# Fitting a nanobody to an N-acetyltransferase

How can one binder satisfy a surface that is oily in one place and charged in the next? Our target, an N-acetyltransferase from Corynebacterium, poses this problem across a set of strands and loops where aromatic rings lie among hydroxyl groups, carboxylates and arginines. Covering a ring releases water, but covering a polar group is costly unless the binder offers it a new partner.

Target sequence: MEQTSSPGTNAAQGDSRLEVSRTESSYLLDVEGQRAGFADFLDRGEVRDFNHTVVFPEFRGRGLSAPLIEGALQDTRRAGLKVRPTCSAVARFIEGNPEYQDLVVQEG

Starting nanobody: QVQLQESGGGLVQAGGSLRLSCVASGRTSSNDLKVWFRQAPGKERKFVAAIYLKSTAYAESVKGRFTISRDNAKNTVHLQMNSLKPEDTAVYYCHSLLHRTTSEYWGKGTQVTVSS

Modelled complex:
Amino acid sequence: MEQTSSPGTNAAQGDSRLEVSRTESSYLLDVEGQRAGFADFLDRGEVRDFNHTVVFPEFRGRGLSAPLIEGALQDTRRAGLKVRPTCSAVARFIEGNPEYQDLVVQEG
Amino acid sequence: QVQLQESGGGLVQAGGSLRLSCVASGRTSSNDLKVWFRQAPGKERKFVAAIYLKSTAYAESVKGRFTISRDNAKNTVHLQMNSLKPEDTAVYYCHSLLHRTTSEYWGKGTQVTVSS
């Protein structure tokens, strides 16, 4: 098993070979070496703003946004950052997974 | 390395069309992920469209009006923008995520201005 560049704990769980990695602006999801999607972000101080999530049509209907988003949130926690869930997919994921609510930035 | 050059921006009336191009040079692959983003004055950069191989994705606000395509022989990605609206006014950026890496590159952007 190749090690992912993401420090997240959900790589390859339950599926074939899933890898979540990070660039300076995006988390990337690869399935068996093929790019299945990405989640864009922008950092402002101590807040990572997740502003768009894409799963390409050939990979939709397989629940793949969940491992992408969860890997991104776990990496963000390890980086000591808070989350602004501007993207509706990320917001909905957090609503369904309350253990990530503590990451959400509190802006009065 | 990779360099991205956008072109095709300009001033157009609402309802009109523009075609943007992004030419890539350097160490590129036809399998690179290409994304168009846009940034309006005073706003955050927003996703517009992406193409990976034959697969495409669009922001909801542009579906049915914009079409992304690529010409691998010319290392060029296009964004056909039809039925333009004033809210499409922005600097449009080409973005490339290199195949099988986490390396990414940005163009300098091209201005699109849609007058009402």

Residues are numbered sequentially along each chain, without an antibody numbering scheme. All structures and outcomes here are predictions from a model, and none has been checked by experiment. Each step makes a substitution in the current lead, initially the starting nanobody, and is judged against it.

## Step 1: E104Y

Glu104, in the binder's CDR3 loop, hydrogen-bonds to the target's Thr23 and Ser25 and to the backbone of Glu24 and Ser25, despite the nearby negative charge of Glu24. With tyrosine here, predicted affinity falls sharply. The model cannot place the binder reliably, so we have no new contacts to read. A bulky ring probably cannot reproduce the carboxylate's hydrogen bonds. Glu104 stays.

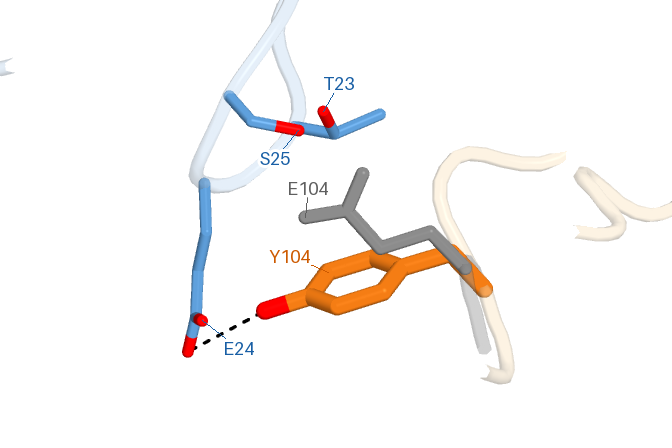
E104Y beside the target's Thr23, Glu24 and Ser25, with the old side chain gray, the new one orange and target residues blue. Dashes in these pictures mark polar contacts in a single prediction; a bond that most other predictions lack is treated as absent in the text.

## Step 2: L53I

Leu53, in CDR2, has no lasting contact with the target. Changing it to isoleucine leaves computed binding essentially level. The isomer finds no partner either, which likely explains the indifference, and the lead keeps leucine.

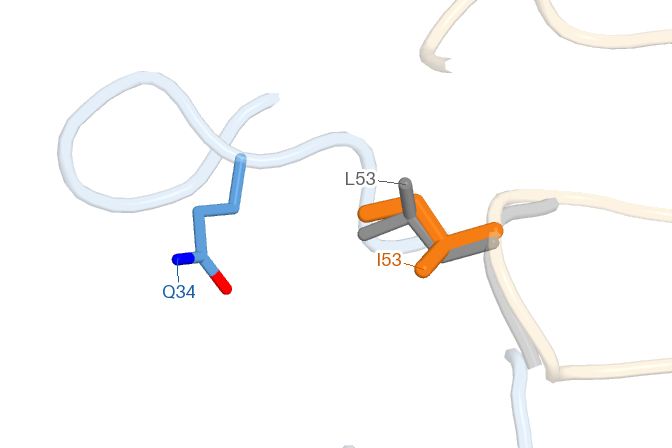
L53I with the target's Gln34.

## Step 3: V35Y

The binder's Val35, in CDR1, just grazes the target's Phe38. Tyrosine in its place makes the modelled interaction weaker, and no trustworthy binding arrangement emerges. The ring may need more room than this position offers. Valine is retained.

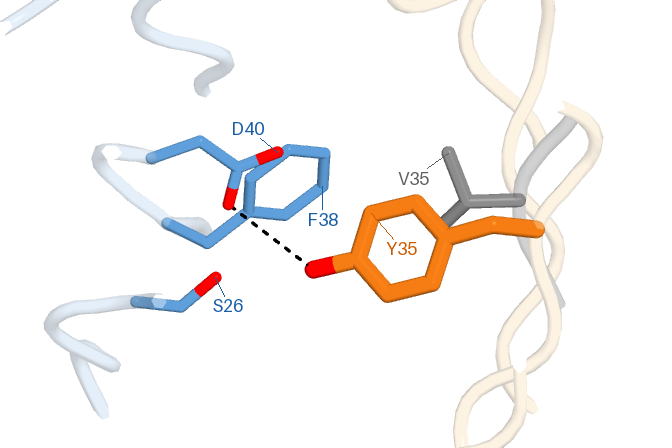
V35Y with the target's Ser26, Phe38 and Asp40.

## Step 4: L98P

Leu98 of CDR3 only brushes the target's Arg35. When it becomes proline, predicted affinity rises, and this design becomes the current lead.

Proline touches Arg35 just as lightly, but other contacts shift. The binder's Val35 settles against Phe38 and its His99 hydrogen-bonds to the backbone of Gly33, while its Thr102 leaves Arg22 and Thr23. Proline restricts backbone rotation, so it may hold the loop in a more useful shape.

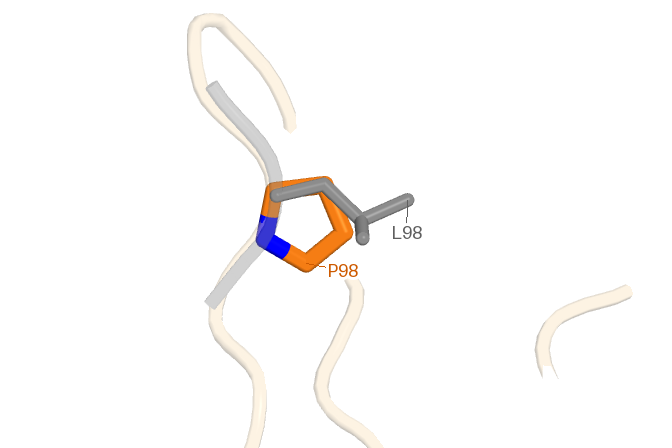
L98P, with no target residue near enough to be shown.

## Step 5: H99Y

The binder's His99 now hydrogen-bonds to the backbone of the target's Gly33. Computed binding goes up when tyrosine replaces it, and H99Y joins L98P in the lead.

Tyr99 keeps that bond and also lies against Gly33 and Arg35. Its larger ring plausibly adds enough contact to outweigh a lost hydrogen bond between the binder's Tyr52 and the Arg35 backbone.

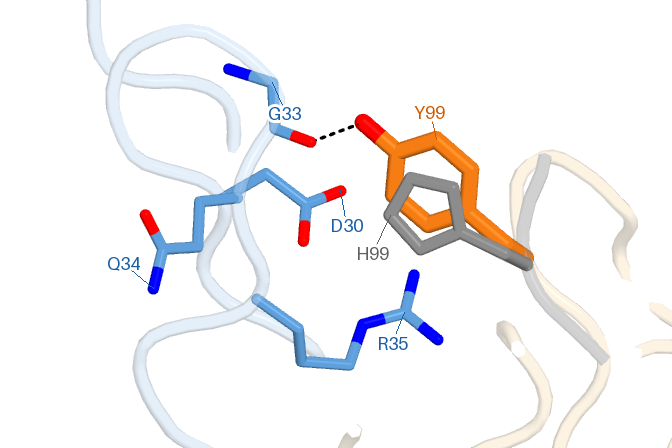
H99Y with the target's Asp30, Gly33, Gln34 and Arg35.

## Step 6: Y99E

Here glutamate replaces Tyr99, which rests against the target's Gly33 and Arg35 and bonds to the Gly33 backbone. The modelled interaction gets weaker, so tyrosine stays.

Glu99 only skims Gly33, Gln34 and Arg35, and forms no salt bridge with the arginine. The binder's Tyr52 regains its backbone bond, but that apparently cannot compensate for losing a flat ring that also donates a hydrogen bond.

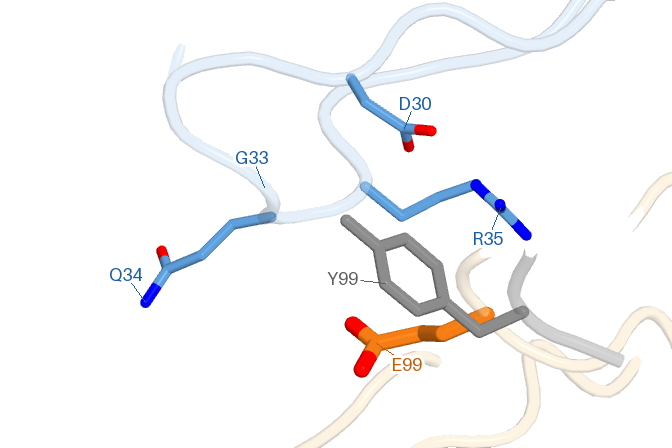
Y99E with the target's Asp30, Gly33, Gln34 and Arg35.

## Step 7: L33V

Leu33, in CDR1, touches the target's Arg35, Phe38 and Phe56. Shortening it to valine sends computed binding far down, and the lead is unchanged.

Val33 reaches only Arg35. Contacts rearrange elsewhere too, with the binder's Tyr99 losing its bond to Gly33. Valine is still hydrophobic, so the likely problem is reach: it leaves both phenylalanines less well covered.

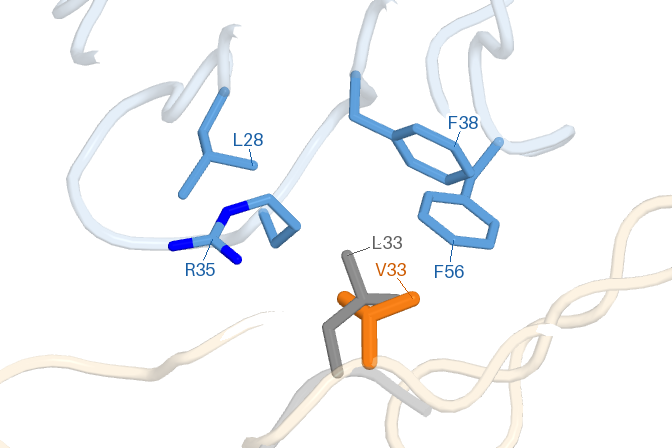
L33V with the target's Leu28, Arg35, Phe38 and Phe56.

## Step 8: A57D

Ala57, in CDR2, sets its methyl group against the target's Phe56. Predicted affinity falls steeply with aspartate, and alanine is kept.

Asp57 contacts Val54 and Phe56 and even makes a salt bridge with Arg60, while the binder's Phe47 loses a backbone hydrogen bond to His52. Stripping water from a carboxylate beside nonpolar side chains probably costs more than the salt bridge returns.

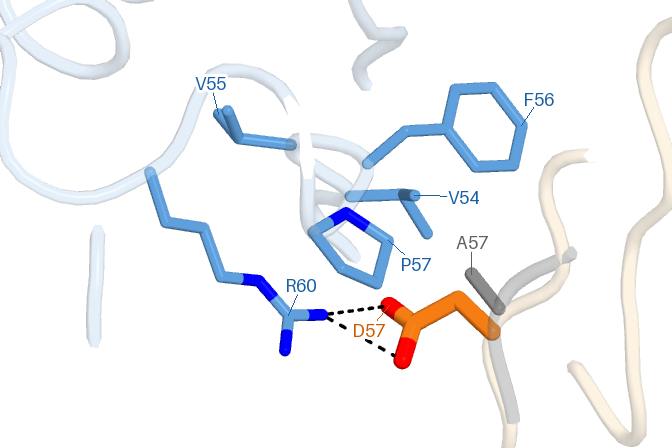
A57D with the target's Val54, Phe56 and Arg60.

## Step 9: N31K

The binder's Asn31, in CDR1, makes no persistent contact with the target. With lysine, computed binding goes down, and the substitution is dropped. Lys31 is equally unengaged. The binder's Glu104 loses its bond to the Glu24 backbone, but the contacts do not explain how lysine would cause this.

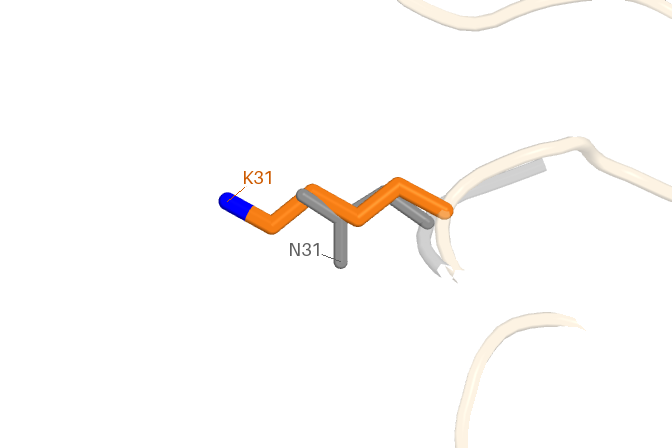
N31K, which has no target residue close enough to draw.

## Step 10: E104L

We return to the binder's Glu104, hydrogen-bonded to the target loop from Thr23 to Ser25, and put in leucine. The modelled interaction becomes much weaker, with no dependable placement of the binder. Leucine removes the like charge near Glu24, but its side chain cannot hydrogen-bond, presumably a far greater cost. The lead stands.

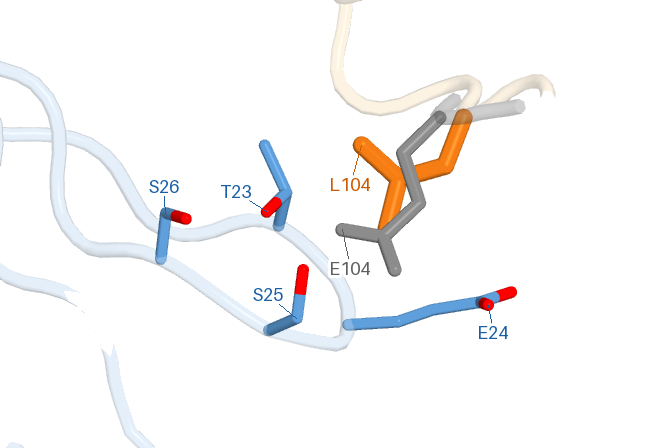
E104L with the target's Thr23, Glu24, Ser25 and Ser26.

## Step 11: L97G

Leu97 of CDR3 leans on the target's Thr23. Replacing it with glycine brings a large fall in predicted affinity, so leucine remains.

Gly97 leaves Thr23 and only faintly touches Arg35, and the binder's Leu33 also loses contact with that arginine. Removing the side chain likely opens a gap and loosens the loop.

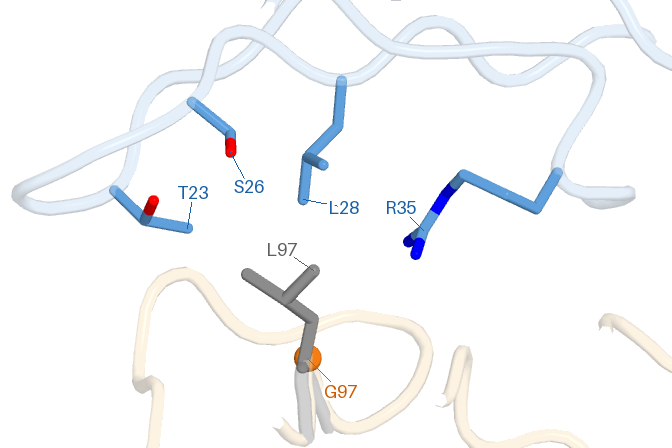
L97G with the target's Thr23, Ser26, Leu28 and Arg35.

## Step 12: A57Y

The binder's Ala57, touching the target's Phe56, now becomes tyrosine. Computed binding drops a long way, and the model settles on no convincing complex. Together with aspartate, this suggests a snug space that suits a small nonpolar side chain. Alanine stays.

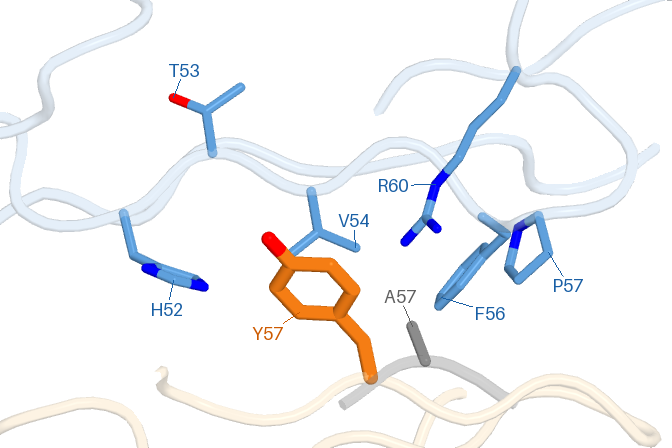
A57Y with the target's His52, Val54, Phe56 and Arg60.

## Step 13: E104Y

Tyrosine is tried again, now alongside L98P and H99Y, in place of the Glu104 that bonds to the target's Thr23, Glu24 and Ser25. Predicted affinity again falls sharply, and the binder's position is again uncertain. The altered CDR3 seems to depend on glutamate as the original did, and the lead keeps it.

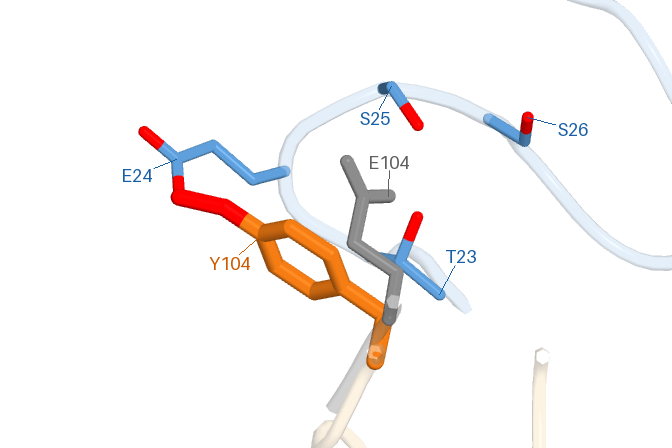
E104Y with the target's Thr23, Glu24, Ser25 and Ser26.

## Step 14: E104S

Serine is a small polar replacement for the binder's Glu104, which spans the target's Thr23 to Ser25. The modelled interaction gets far weaker, and serine is not adopted.

Ser104 hydrogen-bonds only to Glu24, and a new salt bridge between the binder's Arg100 and the target's Glu19 does not make up the difference. Serine is probably too short to engage the whole loop.

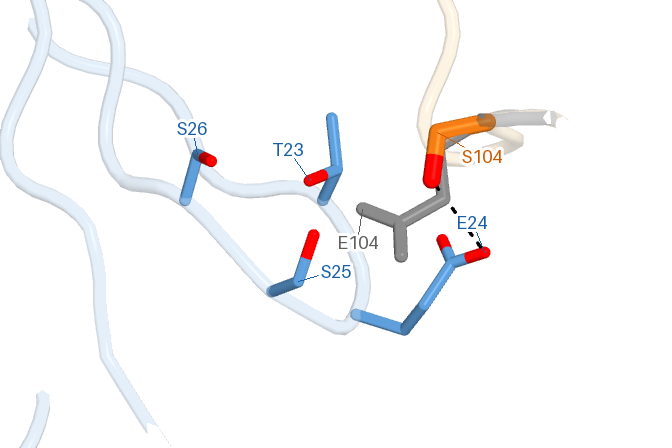
E104S with the target's Thr23, Glu24, Ser25 and Ser26.

## Step 15: E104Q

Glutamine offers the length of the binder's Glu104 without its charge, facing the same target partners, Thr23, Glu24 and Ser25. Computed binding goes down heavily, leaving glutamate in the lead.

Gln104 still hydrogen-bonds to each of those residues, although the bonds to their backbone are gone. The contacts only partly explain so large a loss. Across all the variants here, the likeliest reading is that the loop's hydroxyl and backbone NH groups prefer a charged acceptor with glutamate's reach.

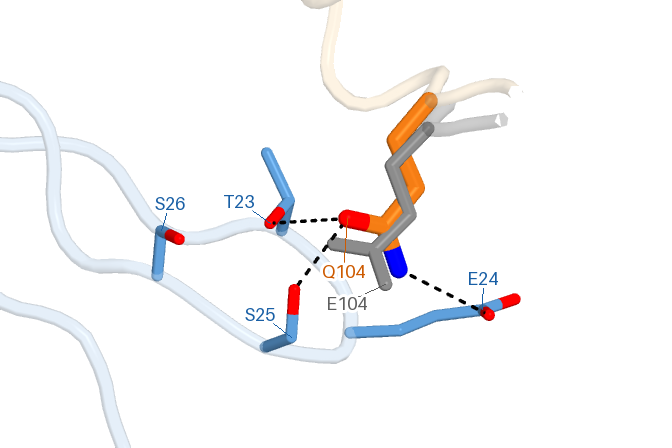
E104Q with the target's Thr23, Glu24, Ser25 and Ser26.

## Step 16: Y52K

Tyr52, in CDR2, lies against the target's Arg35 and Phe56. Lysine here makes the modelled interaction much weaker, and tyrosine is kept.

Lys52 touches both residues and adds a salt bridge with Glu58, but the binder's Val35 loses Phe38 and its Phe47 loses the backbone bond to His52. A flexible, positive chain is probably a poor stand-in for a ring beside an arginine and a phenylalanine.

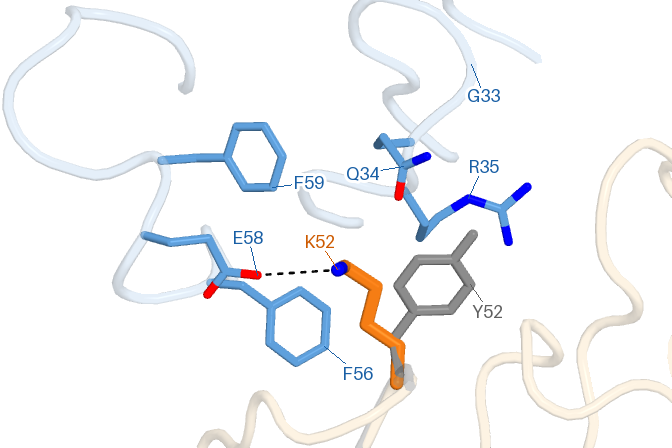
Y52K with the target's Arg35, Phe56 and Glu58.

## Step 17: R100G

Arg100 of CDR3 has only a glancing contact with the target's Arg35. With glycine, predicted affinity rises, and R100G is carried into the current lead.

Gly100 remains on the fringe, but the binder's Leu97 now reaches the target's Leu28. Glycine may let the loop bend closer, and removing a positive charge near Arg35 may also help.

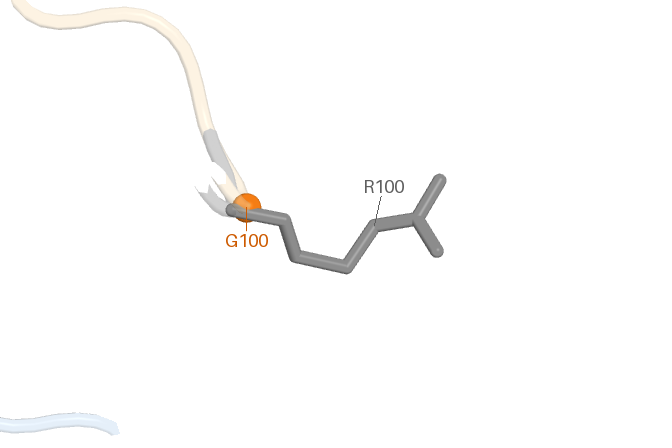
R100G, with no target residue within drawing range.

## Step 18: Y99G

In this lead, the binder's Tyr99 covers the target's Asp30, Gly33 and Arg35 and bonds to the Gly33 backbone. Exchanging it for glycine cuts computed binding severely, so tyrosine stays.

Gly99 scarcely meets Arg35, and the binder's Leu97 loses a backbone hydrogen bond to that residue. As with glutamate, the missing ring is the likely cause.

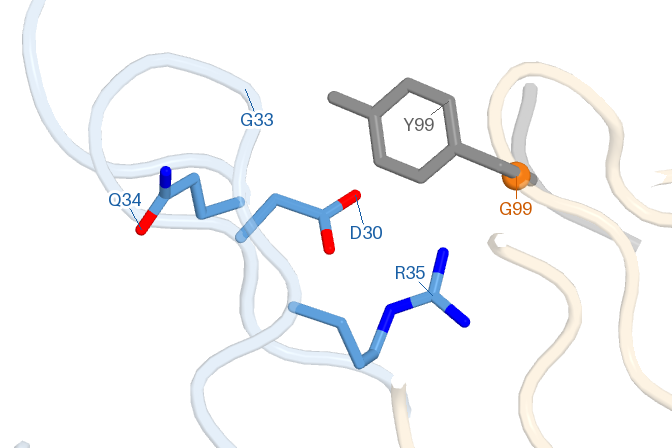
Y99G with the target's Asp30, Gly33, Gln34 and Arg35.

## The resulting design

The best design overall comes from step 17 and carries L98P, H99Y and R100G, all in CDR3. Its predicted affinity is far above that of the starting nanobody, and its interface is modelled with confidence.

Final sequence: QVQLQESGGGLVQAGGSLRLSCVASGRTSSNDLKVWFRQAPGKERKFVAAIYLKSTAYAESVKGRFTISRDNAKNTVHLQMNSLKPEDTAVYYCHSLPYGTTSEYWGKGTQVTVSS

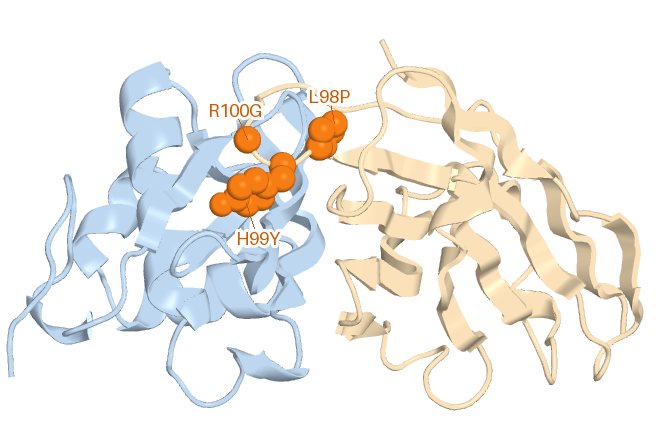
The final complex, with the target pale blue, the binder pale orange and the side chains that differ from the start as orange spheres.

## What this target wants from a binder

The predictions favor close, uncharged cover for the target's Phe38 and Phe56. The binder supplies it with the reach of Leu33, the ring of Tyr52 and the small side chains of Val35 and Ala57. Its Phe47 and Ala50 also line this patch, though neither was varied.

In CDR3, they favor glutamate at 104 for the target's Thr23 to Ser25 loop, leucine at 97 for Thr23 and Leu28, and tyrosine at 99 for Asp30, Gly33 and Arg35. Proline at 98 and glycine at 100 hardly touch the target and probably help by positioning their neighbours.

The modelled results argue against bulky rings at binder positions 35 and 57, shorter side chains at 33, 97 and 99, and lysine at 31. They also warn against trading a well-fitted nonpolar contact for a salt bridge, or replacing Glu104 merely because it sits near a like charge.